Q: The target is SpoVG, a putative bacterial septation protein: MEITEITVSVRDEDKLKAFVNVTFDDCFVVRGMKVIKGVTGYFVSMPSRKMNDGTFRDIAHPITNEFREKLEKAVLEKYKQESRRDGRRPSKNDDEFF

The starting design is a nanobody: EVQLVESGGGVVQPGGSLRLSCAASGFPVGSNRLYWYRQAAGIERELIAAIYLDGTTKYVDSVKGRFTISRDNSENTMYLQMNSLRAEDTGLYYCATRIFDDSGREHIYWGQGTLVTVSS

Modelled complex:
């Protein structure tokens, strides 16, 4: 399963850094991913829905840790590129993108 | 139950070396991203090193070239080799992991920490 396109819409907010759409195998898109500034640095949040008990459940997400790492690395690299292109600097340097 | 237990802290002279261990249970170290943090007195906990699933490692500038993160999947243990220690490396060292649940939500698990003192 190959990541074939990533679109990043950069935000000027403290925690929510970007909205992201990812296309797989040139044939399937997942919208509503986000780049979030979290405790361990920046990470990628999946599209989710709020459940009746107030918890959240991802509606599309990797089911293996290996693919989640692959996806997150690709999205965060694209986010870095788009942040530079917009003339913005990330609020964190490369040391904070773990 | 996810559990992380650090060990190997102690007192060492400047320029010395120390190896920390992080024994993990309840998850495989080879399938989860692992981290080392440190906390000096009166300061926020600082992320200093990570090891990714593919074995790639990353370090903050203040420890690059001196510290090496590694893991042994057969022992389910992560390590931090600390060389050329300096007084500013003194602090409480924690290991941590990131685990996603069945709903896809991220959870961070921490050890209790092991103390490293670098003094003359």
């Amino acid at each position: 399963m190959e990541i074939t396109e990533i679109t990043v819409s950069v935000r000027d907010e403290d925690k929510l850094k970007a909205f992201v759409n990812v296309t797989f195998d040139d044939c399937f898109v997942v919208r509503g991913m986000k780049v979030i500034k979290g405790v361990t640095g920046y990470f990628v949040s999946m599209p989710s829905r709020k459940m009746n008990d107030g918890t959240f459940r991802d509606i599309a997400h990797p089911i293996t840790n290996e693919f989640r790492e692959k996806l997150e690395k690709a999205v965060l690299e694209k986010y870095k590129q788009e942040s530079r292109r917009d003339g913005r600097r990330p609020s964190k340097n490369d040391d904070e993108f773990f | 139950e996810v559990q992380l237990v650090e060990s190997g802290g102690g007192v060492v002279q400047p320029g010395g070396s120390l190896r920390l261990s992080c024994a993990a249970s309840g998850f495989p170290v080879g399938s989860n991203r692992l981290y080392w943090y440190r906390q000096a007195a009166g300061i926020e906990r600082e992320l200093i090193a990570a090891i990714y699933l593919d074995g790639t490692t990353k370090y903050v500038d203040s420890v690059k070239g001196r510290f090496t993160i590694s893991r042994d999947n057969s022992e389910n243990t992560m390590y931090l080799q600390m060389n050329s220690l300096r007084a500013e490396d003194t602090g409480l060292y924690y290991c941590a992991t990131r685990i996603f649940d069945d709903s896809g939500r991220e959870h961070i698990y921490w050890g209790q920490g092991t103390l490293v003192t670098v003094s003359s």

How does it sit?

A: Every structure and effect on binding here is a computed prediction, not a measurement. Numbering is sequential along each chain, with no antibody scheme. The binder's R33 in CDR1 and R98 in CDR3 form salt bridges with E69 and E72 on a target helix, while its S31 and N32 hydrogen-bond to the target's N65. CDR2 meets that helix and the target's terminal F98. CDR3 also covers the target's R68, T40 and strand from F56 to D58.

Q: Is the effect of F100D with R105M on affinity enhancing, neutral or detrimental?

A: Detrimental, by prediction. In CDR3, F100 lies against the target's R68, and R105 meets the target's F56 and pairs with its D58. The variant has no reliable placement, and neither swap can be blamed alone.

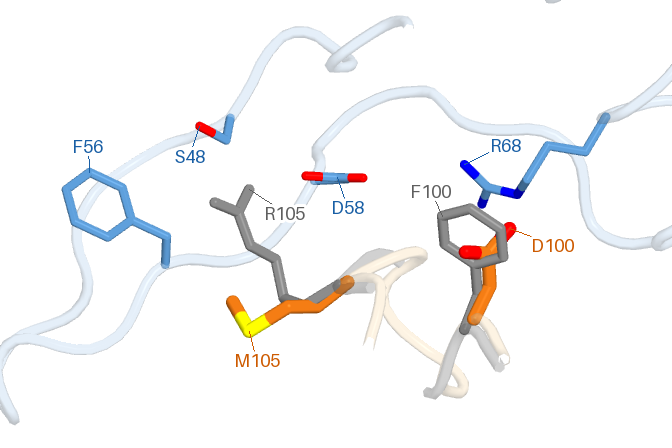
F100D and R105M are overlaid on the earlier pose near target F56, D58 and R68, with old side chains gray, new ones orange and target residues blue. Throughout, dashed lines are the polar contacts of just the one model drawn; only those that persist from model to model count as bonds in the text.

Q: How would you describe the impact of R105Y alone?

A: Negative, the prediction says. Tyrosine cannot keep the salt bridge to the target's D58 and may be too bulky there, but its contacts are uncertain.

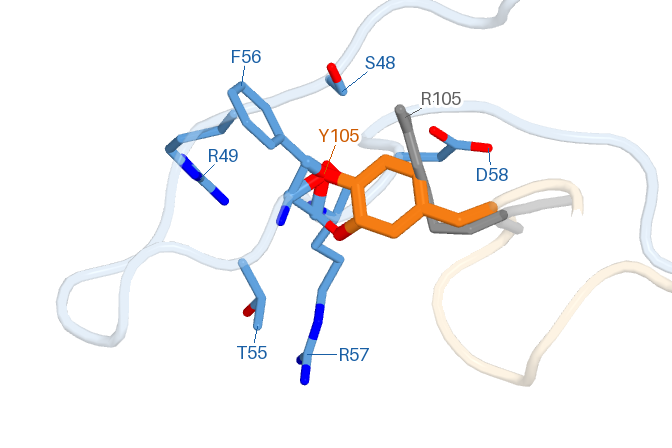
R105Y is shown beside target F56, R57 and D58.

Q: Could Y52N in CDR2 give a tighter hold?

A: No, a looser hold is expected. Y52 rests on the target's F98, and the smaller asparagine probably gives up that aromatic contact, though no dependable pose confirms it.

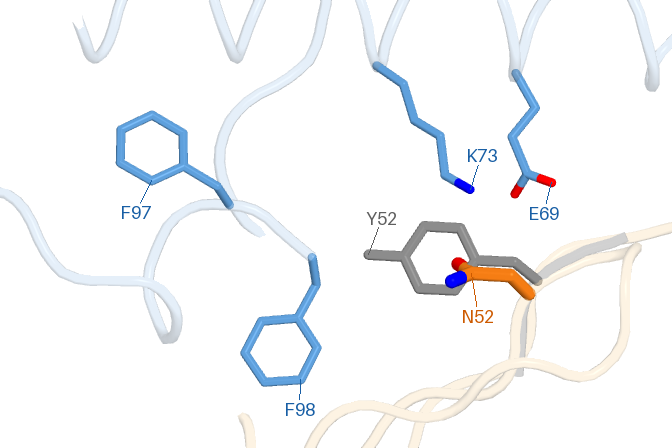
Y52N is shown near target F97 and F98.

Q: Is binding better after K58F, also in CDR2?

A: Not better; it is predicted to be about unchanged. Lysine only grazes the target's F97, whereas phenylalanine lies along its D95, E96 and F97. Other packing appears too, but the binder's R98 loses its bridge to the target's E69, perhaps offsetting the gain. The start remains the working design.

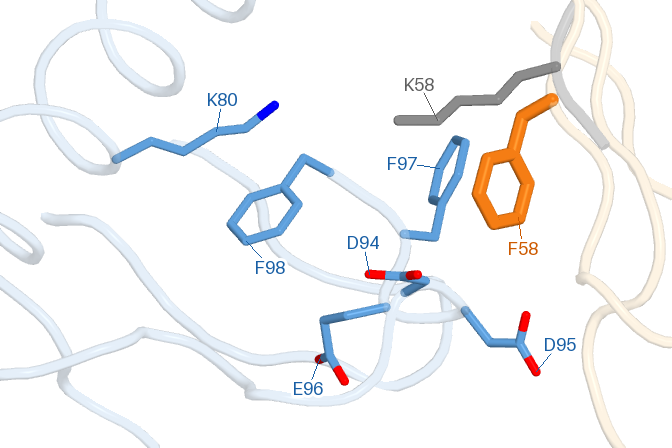
K58F is shown with target D95, E96 and F97.

Q: Is binding enhanced by R98Y?

A: No, predicted binding is diminished. Tyrosine lacks the charge that pairs R98 with the target's E69 and E72, a plausible cause, although the variant's position is unresolved.

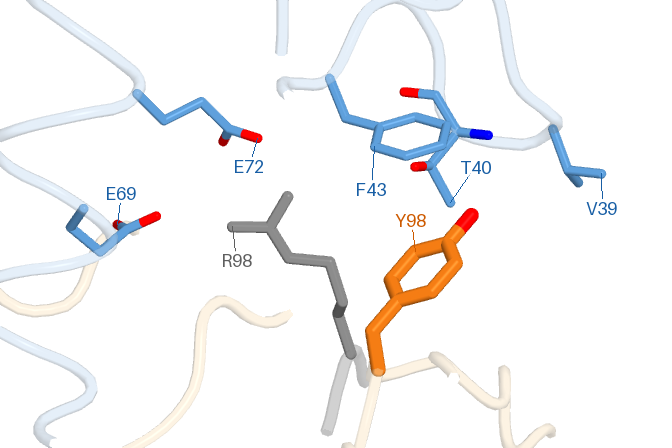
R98Y is overlaid on the earlier pose near target E69 and E72.

Q: How would you classify F100Y with G104E?

A: As detrimental to predicted affinity. F100 leans on the target's R68, and G104 skims its D58, H61 and R68. Glutamate might crowd that spot or repel the aspartate, but the pose is unclear and this round cannot separate the swaps.

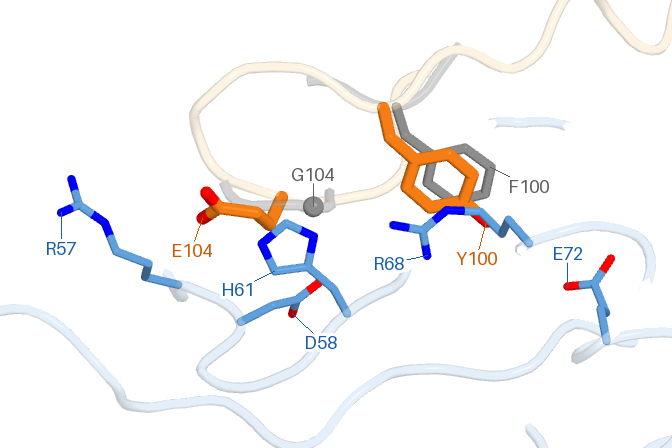
F100Y and G104E are shown with target D58, H61 and R68.

Q: What is the impact of R105Q with E106Q in CDR3?

A: Positive, as modelled, and both enter the working design. Q105 stays against the target's F56 and trades the salt bridge with its D58 for a hydrogen bond. Q106 settles onto the target's F43, which glutamate only brushes, and the binder's G104 gains a backbone hydrogen bond to the target's R68. Neutral amides may sit more comfortably beside these rings, though neither swap is isolated.

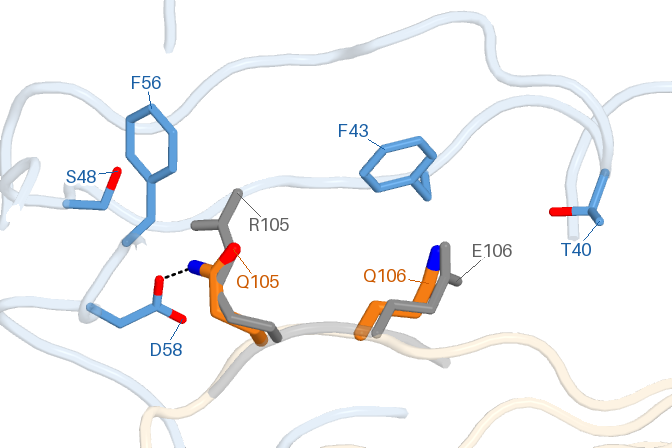
R105Q and E106Q are shown with target F43, F56 and D58.

Q: Could Y35M in CDR1 with Y59F in CDR2 tighten the hold?

A: No, the computed hold stays similar, and neither is kept. In the working design Y35 touches the target's F98, while methionine finds no lasting partner. Position 59 shifts a glancing contact from the target's D95 to its F98. The binder's R98 also loses its bridge to the target's E69; the contacts don't explain why these losses cost so little.

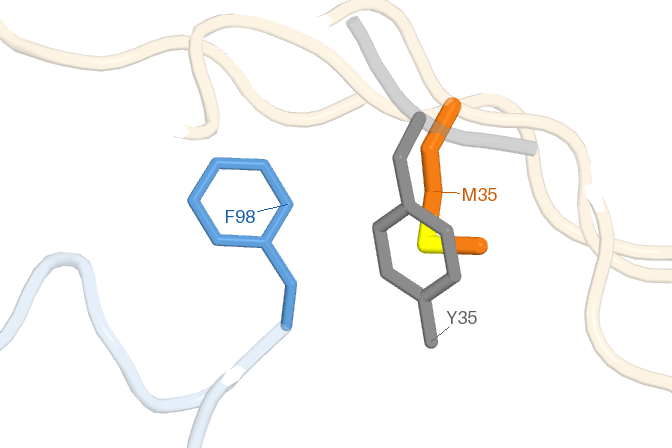
Y35M is shown beside target F98.

Q: Is binding better after S31Y with F100D, or not?

A: Not. It's predicted to be far worse, with no trustworthy pose. S31 bonds to the target's N65 through its backbone, which tyrosine could in principle preserve. Aspartate removes the ring lying on the target's R68, as in the first round, but either swap could contribute.

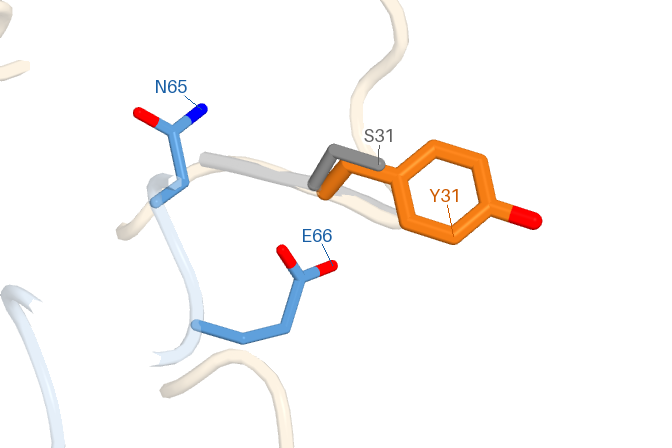
S31Y is overlaid on the earlier pose near target N65 and E66.

Q: Does R98E with F100I enhance binding?

A: No, it is greatly diminished in the prediction. R98E reverses the charge facing the target's E69 and E72, probably causing repulsion, while F100I takes the ring off its R68. The new contacts cannot be read reliably.

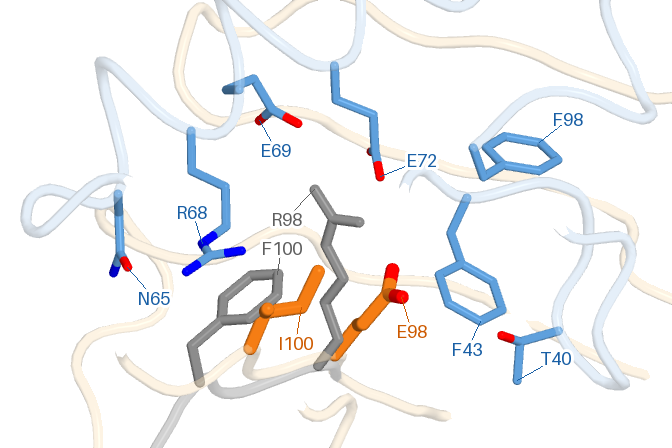
R98E and F100I are overlaid on the earlier pose near target R68, E69 and E72.

Q: Is Y52L with S103R enhancing, neutral or detrimental?

A: Detrimental, as computed. Y52 lies on the target's F98, while S103 in CDR3 touches the target's R57 and bonds backbone to backbone with its D58. Losing the ring or crowding two arginines together could each hurt, but the variant has no settled placement.

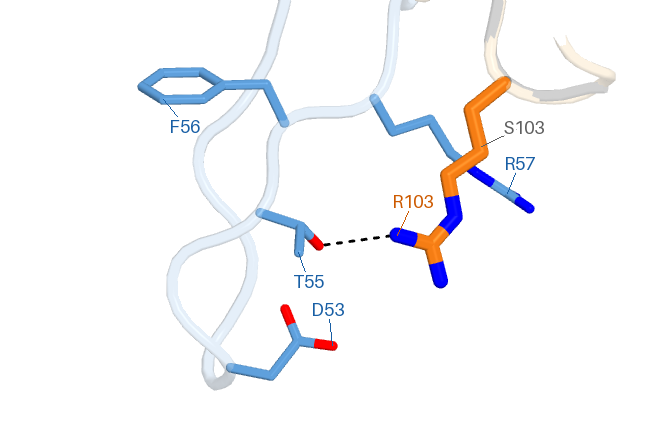
S103R is shown near target F56 and R57.

Q: How would you describe the impact of N32H in CDR1?

A: Positive, by prediction, so it joins the working design. The local contacts don't explain it: asparagine hydrogen-bonds to the target's N65, which histidine hardly reaches. Elsewhere the binder's L47 gains packing against the target's T40 and F97, and the binder's A50 also meets that F97, while its L53 loses a backbone bond to the target's E69. The binder may be settling differently.

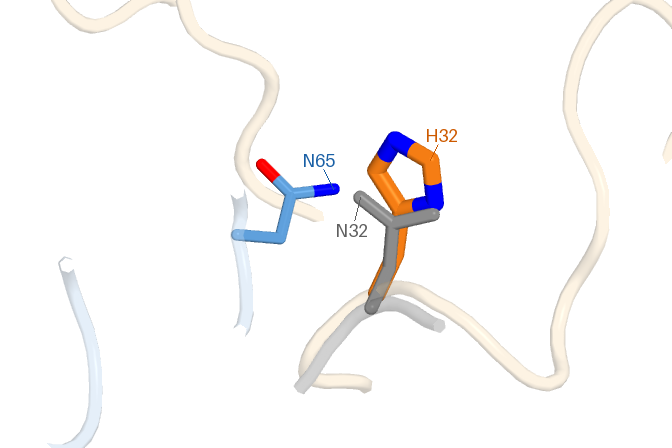
N32H is shown beside target N65.

Q: Could R98N give a tighter hold?

A: No, the modelled hold is looser. Both salt bridges to the target's E69 and E72 go, and asparagine merely grazes its T40. CDR2 gains some contact with that E69, but also brings the binder's acidic D54 close to it. The missing positive charge is the likeliest cause.

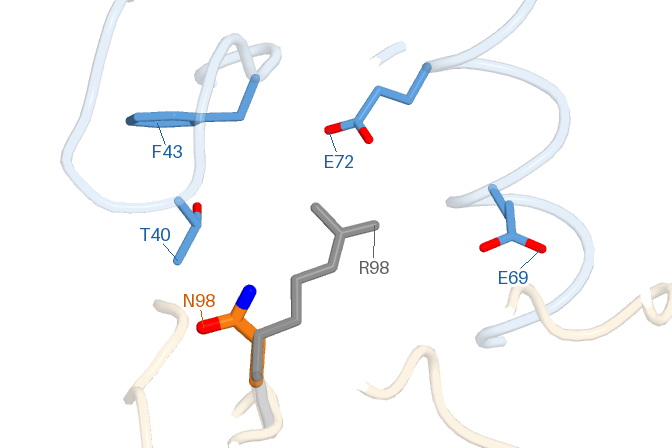
R98N is shown with target T40, E69 and E72.

Q: Is binding better after A50Y in CDR2 with D102W in CDR3?

A: No, it's expected to be worse. Alanine sits against the target's F97; tyrosine instead meets its F98 and bonds to that backbone. Position 102 goes from brushing the target's H61 to resting on its R57. Despite extra packing by the binder's Y52, its Y37, L47 and K58 lose contacts with the target's V39, T40 and F97 respectively, so the added bulk may lift that side away.

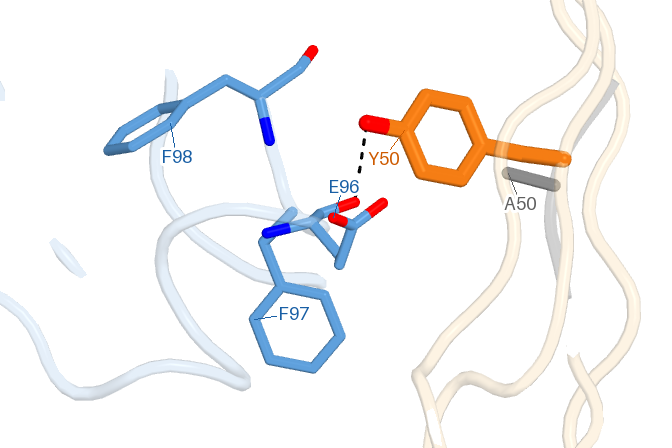
A50Y is shown with target E96, F97 and F98.

Q: Is binding enhanced by F100R?

A: No, predicted binding is sharply diminished. A positive charge replaces the ring against the target's R68. Repulsion is a reasonable inference, though the new pose is uncertain.

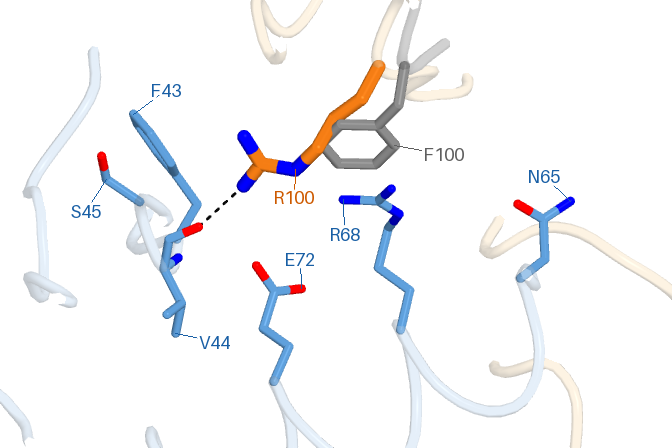
F100R is shown near target N65, R68 and E72.

Q: How would you classify Q105Y with Q106V?

A: Detrimental, in the prediction. Tyrosine stays on the target's F56 but hydrogen-bonds to that residue's backbone, giving up glutamine's bond to the target's D58. Valine rests on the target's F43, which Q106 only skims in the working design. Losing the aspartate contact would fit the R105Y result, but either swap may matter.

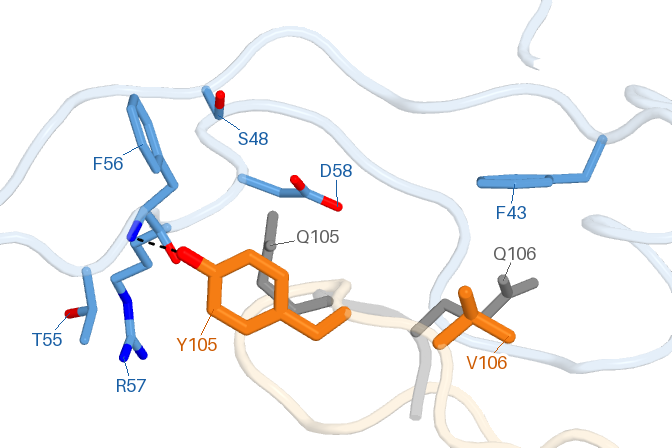
Q105Y and Q106V are shown with target F43, F56 and D58.

Q: What is the impact of Y52N with I108R?

A: Strongly negative, as modelled. Y52 now hydrogen-bonds to the backbone of the target's F98, and I108 in CDR3 covers its T40. Asparagine may be too short for the first contact and arginine too long and polar for the second, but no reliable pose shows this.

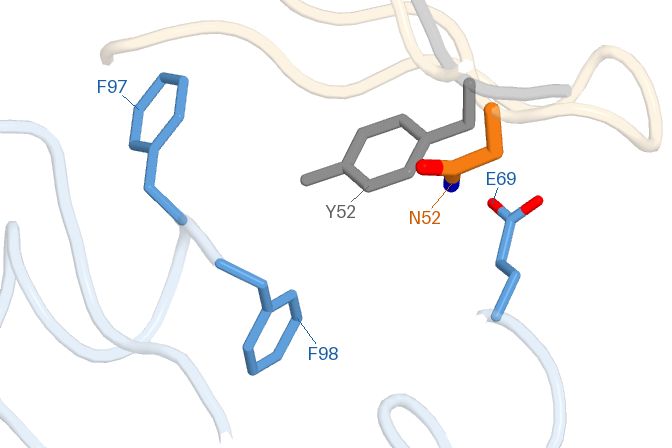
Y52N is shown near target E69, F97 and F98.

Q: Could F100Y with S103G tighten the hold?

A: Yes, a tighter hold is predicted, and both enter the working design. Tyrosine keeps a ring on the target's R68. Glycine gives up packing against the target's R57 but retains the backbone bond with its D58. The binder's H32 and K58 gain hydrogen bonds to the target's N65 and D94 backbone respectively, and the binder's V60 meets the target's D95, while the binder's L53 leaves the target's E66. Neither swap earns the credit alone, but the result casts suspicion on G104E in the earlier F100Y pairing.

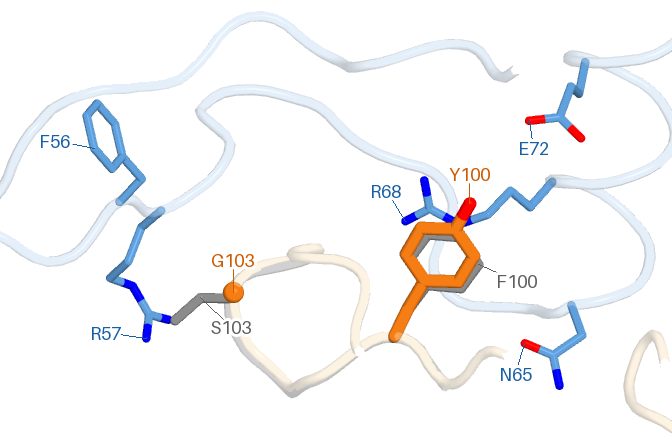
F100Y and S103G are shown with target R57, N65 and R68.

Q: Is binding better after R33Y with Y100R, or not?

A: Not. It's computed to be far worse, with no dependable placement. R33Y removes a charge that pairs with the target's E69 and E72, and Y100R again sets arginine beside its R68. Arginine there is very damaging alone, so the cost of R33Y is unknown.

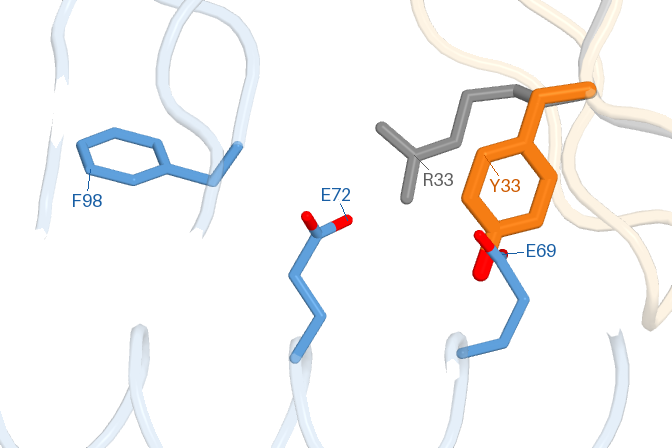
R33Y is overlaid on the earlier pose near target E69, E72 and F98.

Q: Which design comes out best?

A: The one carrying N32H, F100Y, S103G, R105Q and E106Q: EVQLVESGGGVVQPGGSLRLSCAASGFPVGSHRLYWYRQAAGIERELIAAIYLDGTTKYVDSVKGRFTISRDNSENTMYLQMNSLRAEDTGLYYCATRIYDDGGQQHIYWGQGTLVTVSS

Its predicted binding is far better than the start's, with moderate confidence in the modelled interface.

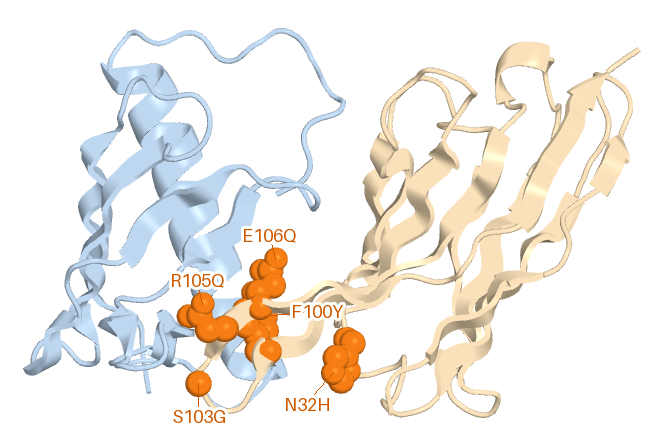
The whole final complex is shown with the target pale blue, the binder pale orange and side chains that differ from the start as orange spheres.

Q: What does this target want from a binder?

A: The predictions favor arginines at binder positions 33 and 98 facing the target's E69 and E72, with the clearest evidence at 98. They favor an aromatic ring at 100 against the target's R68, and tyrosine at 52 on its F98. Along the target's strand, they favor glycines at binder positions 103 and 104 and a glutamine at 105 that reaches the target's F56 and D58. Glutamine at 106, isoleucine at 108 and histidine at 32 cover the target's F43, T40 and N65, although several of these preferences rest on paired swaps.

They argue against removing the positive charge at 98, putting a charge at 100, shrinking 52 or placing tyrosine at 105. Extra bulk at 58, or at 50 and 102 together, adds local contacts but loses others, with no predicted gain.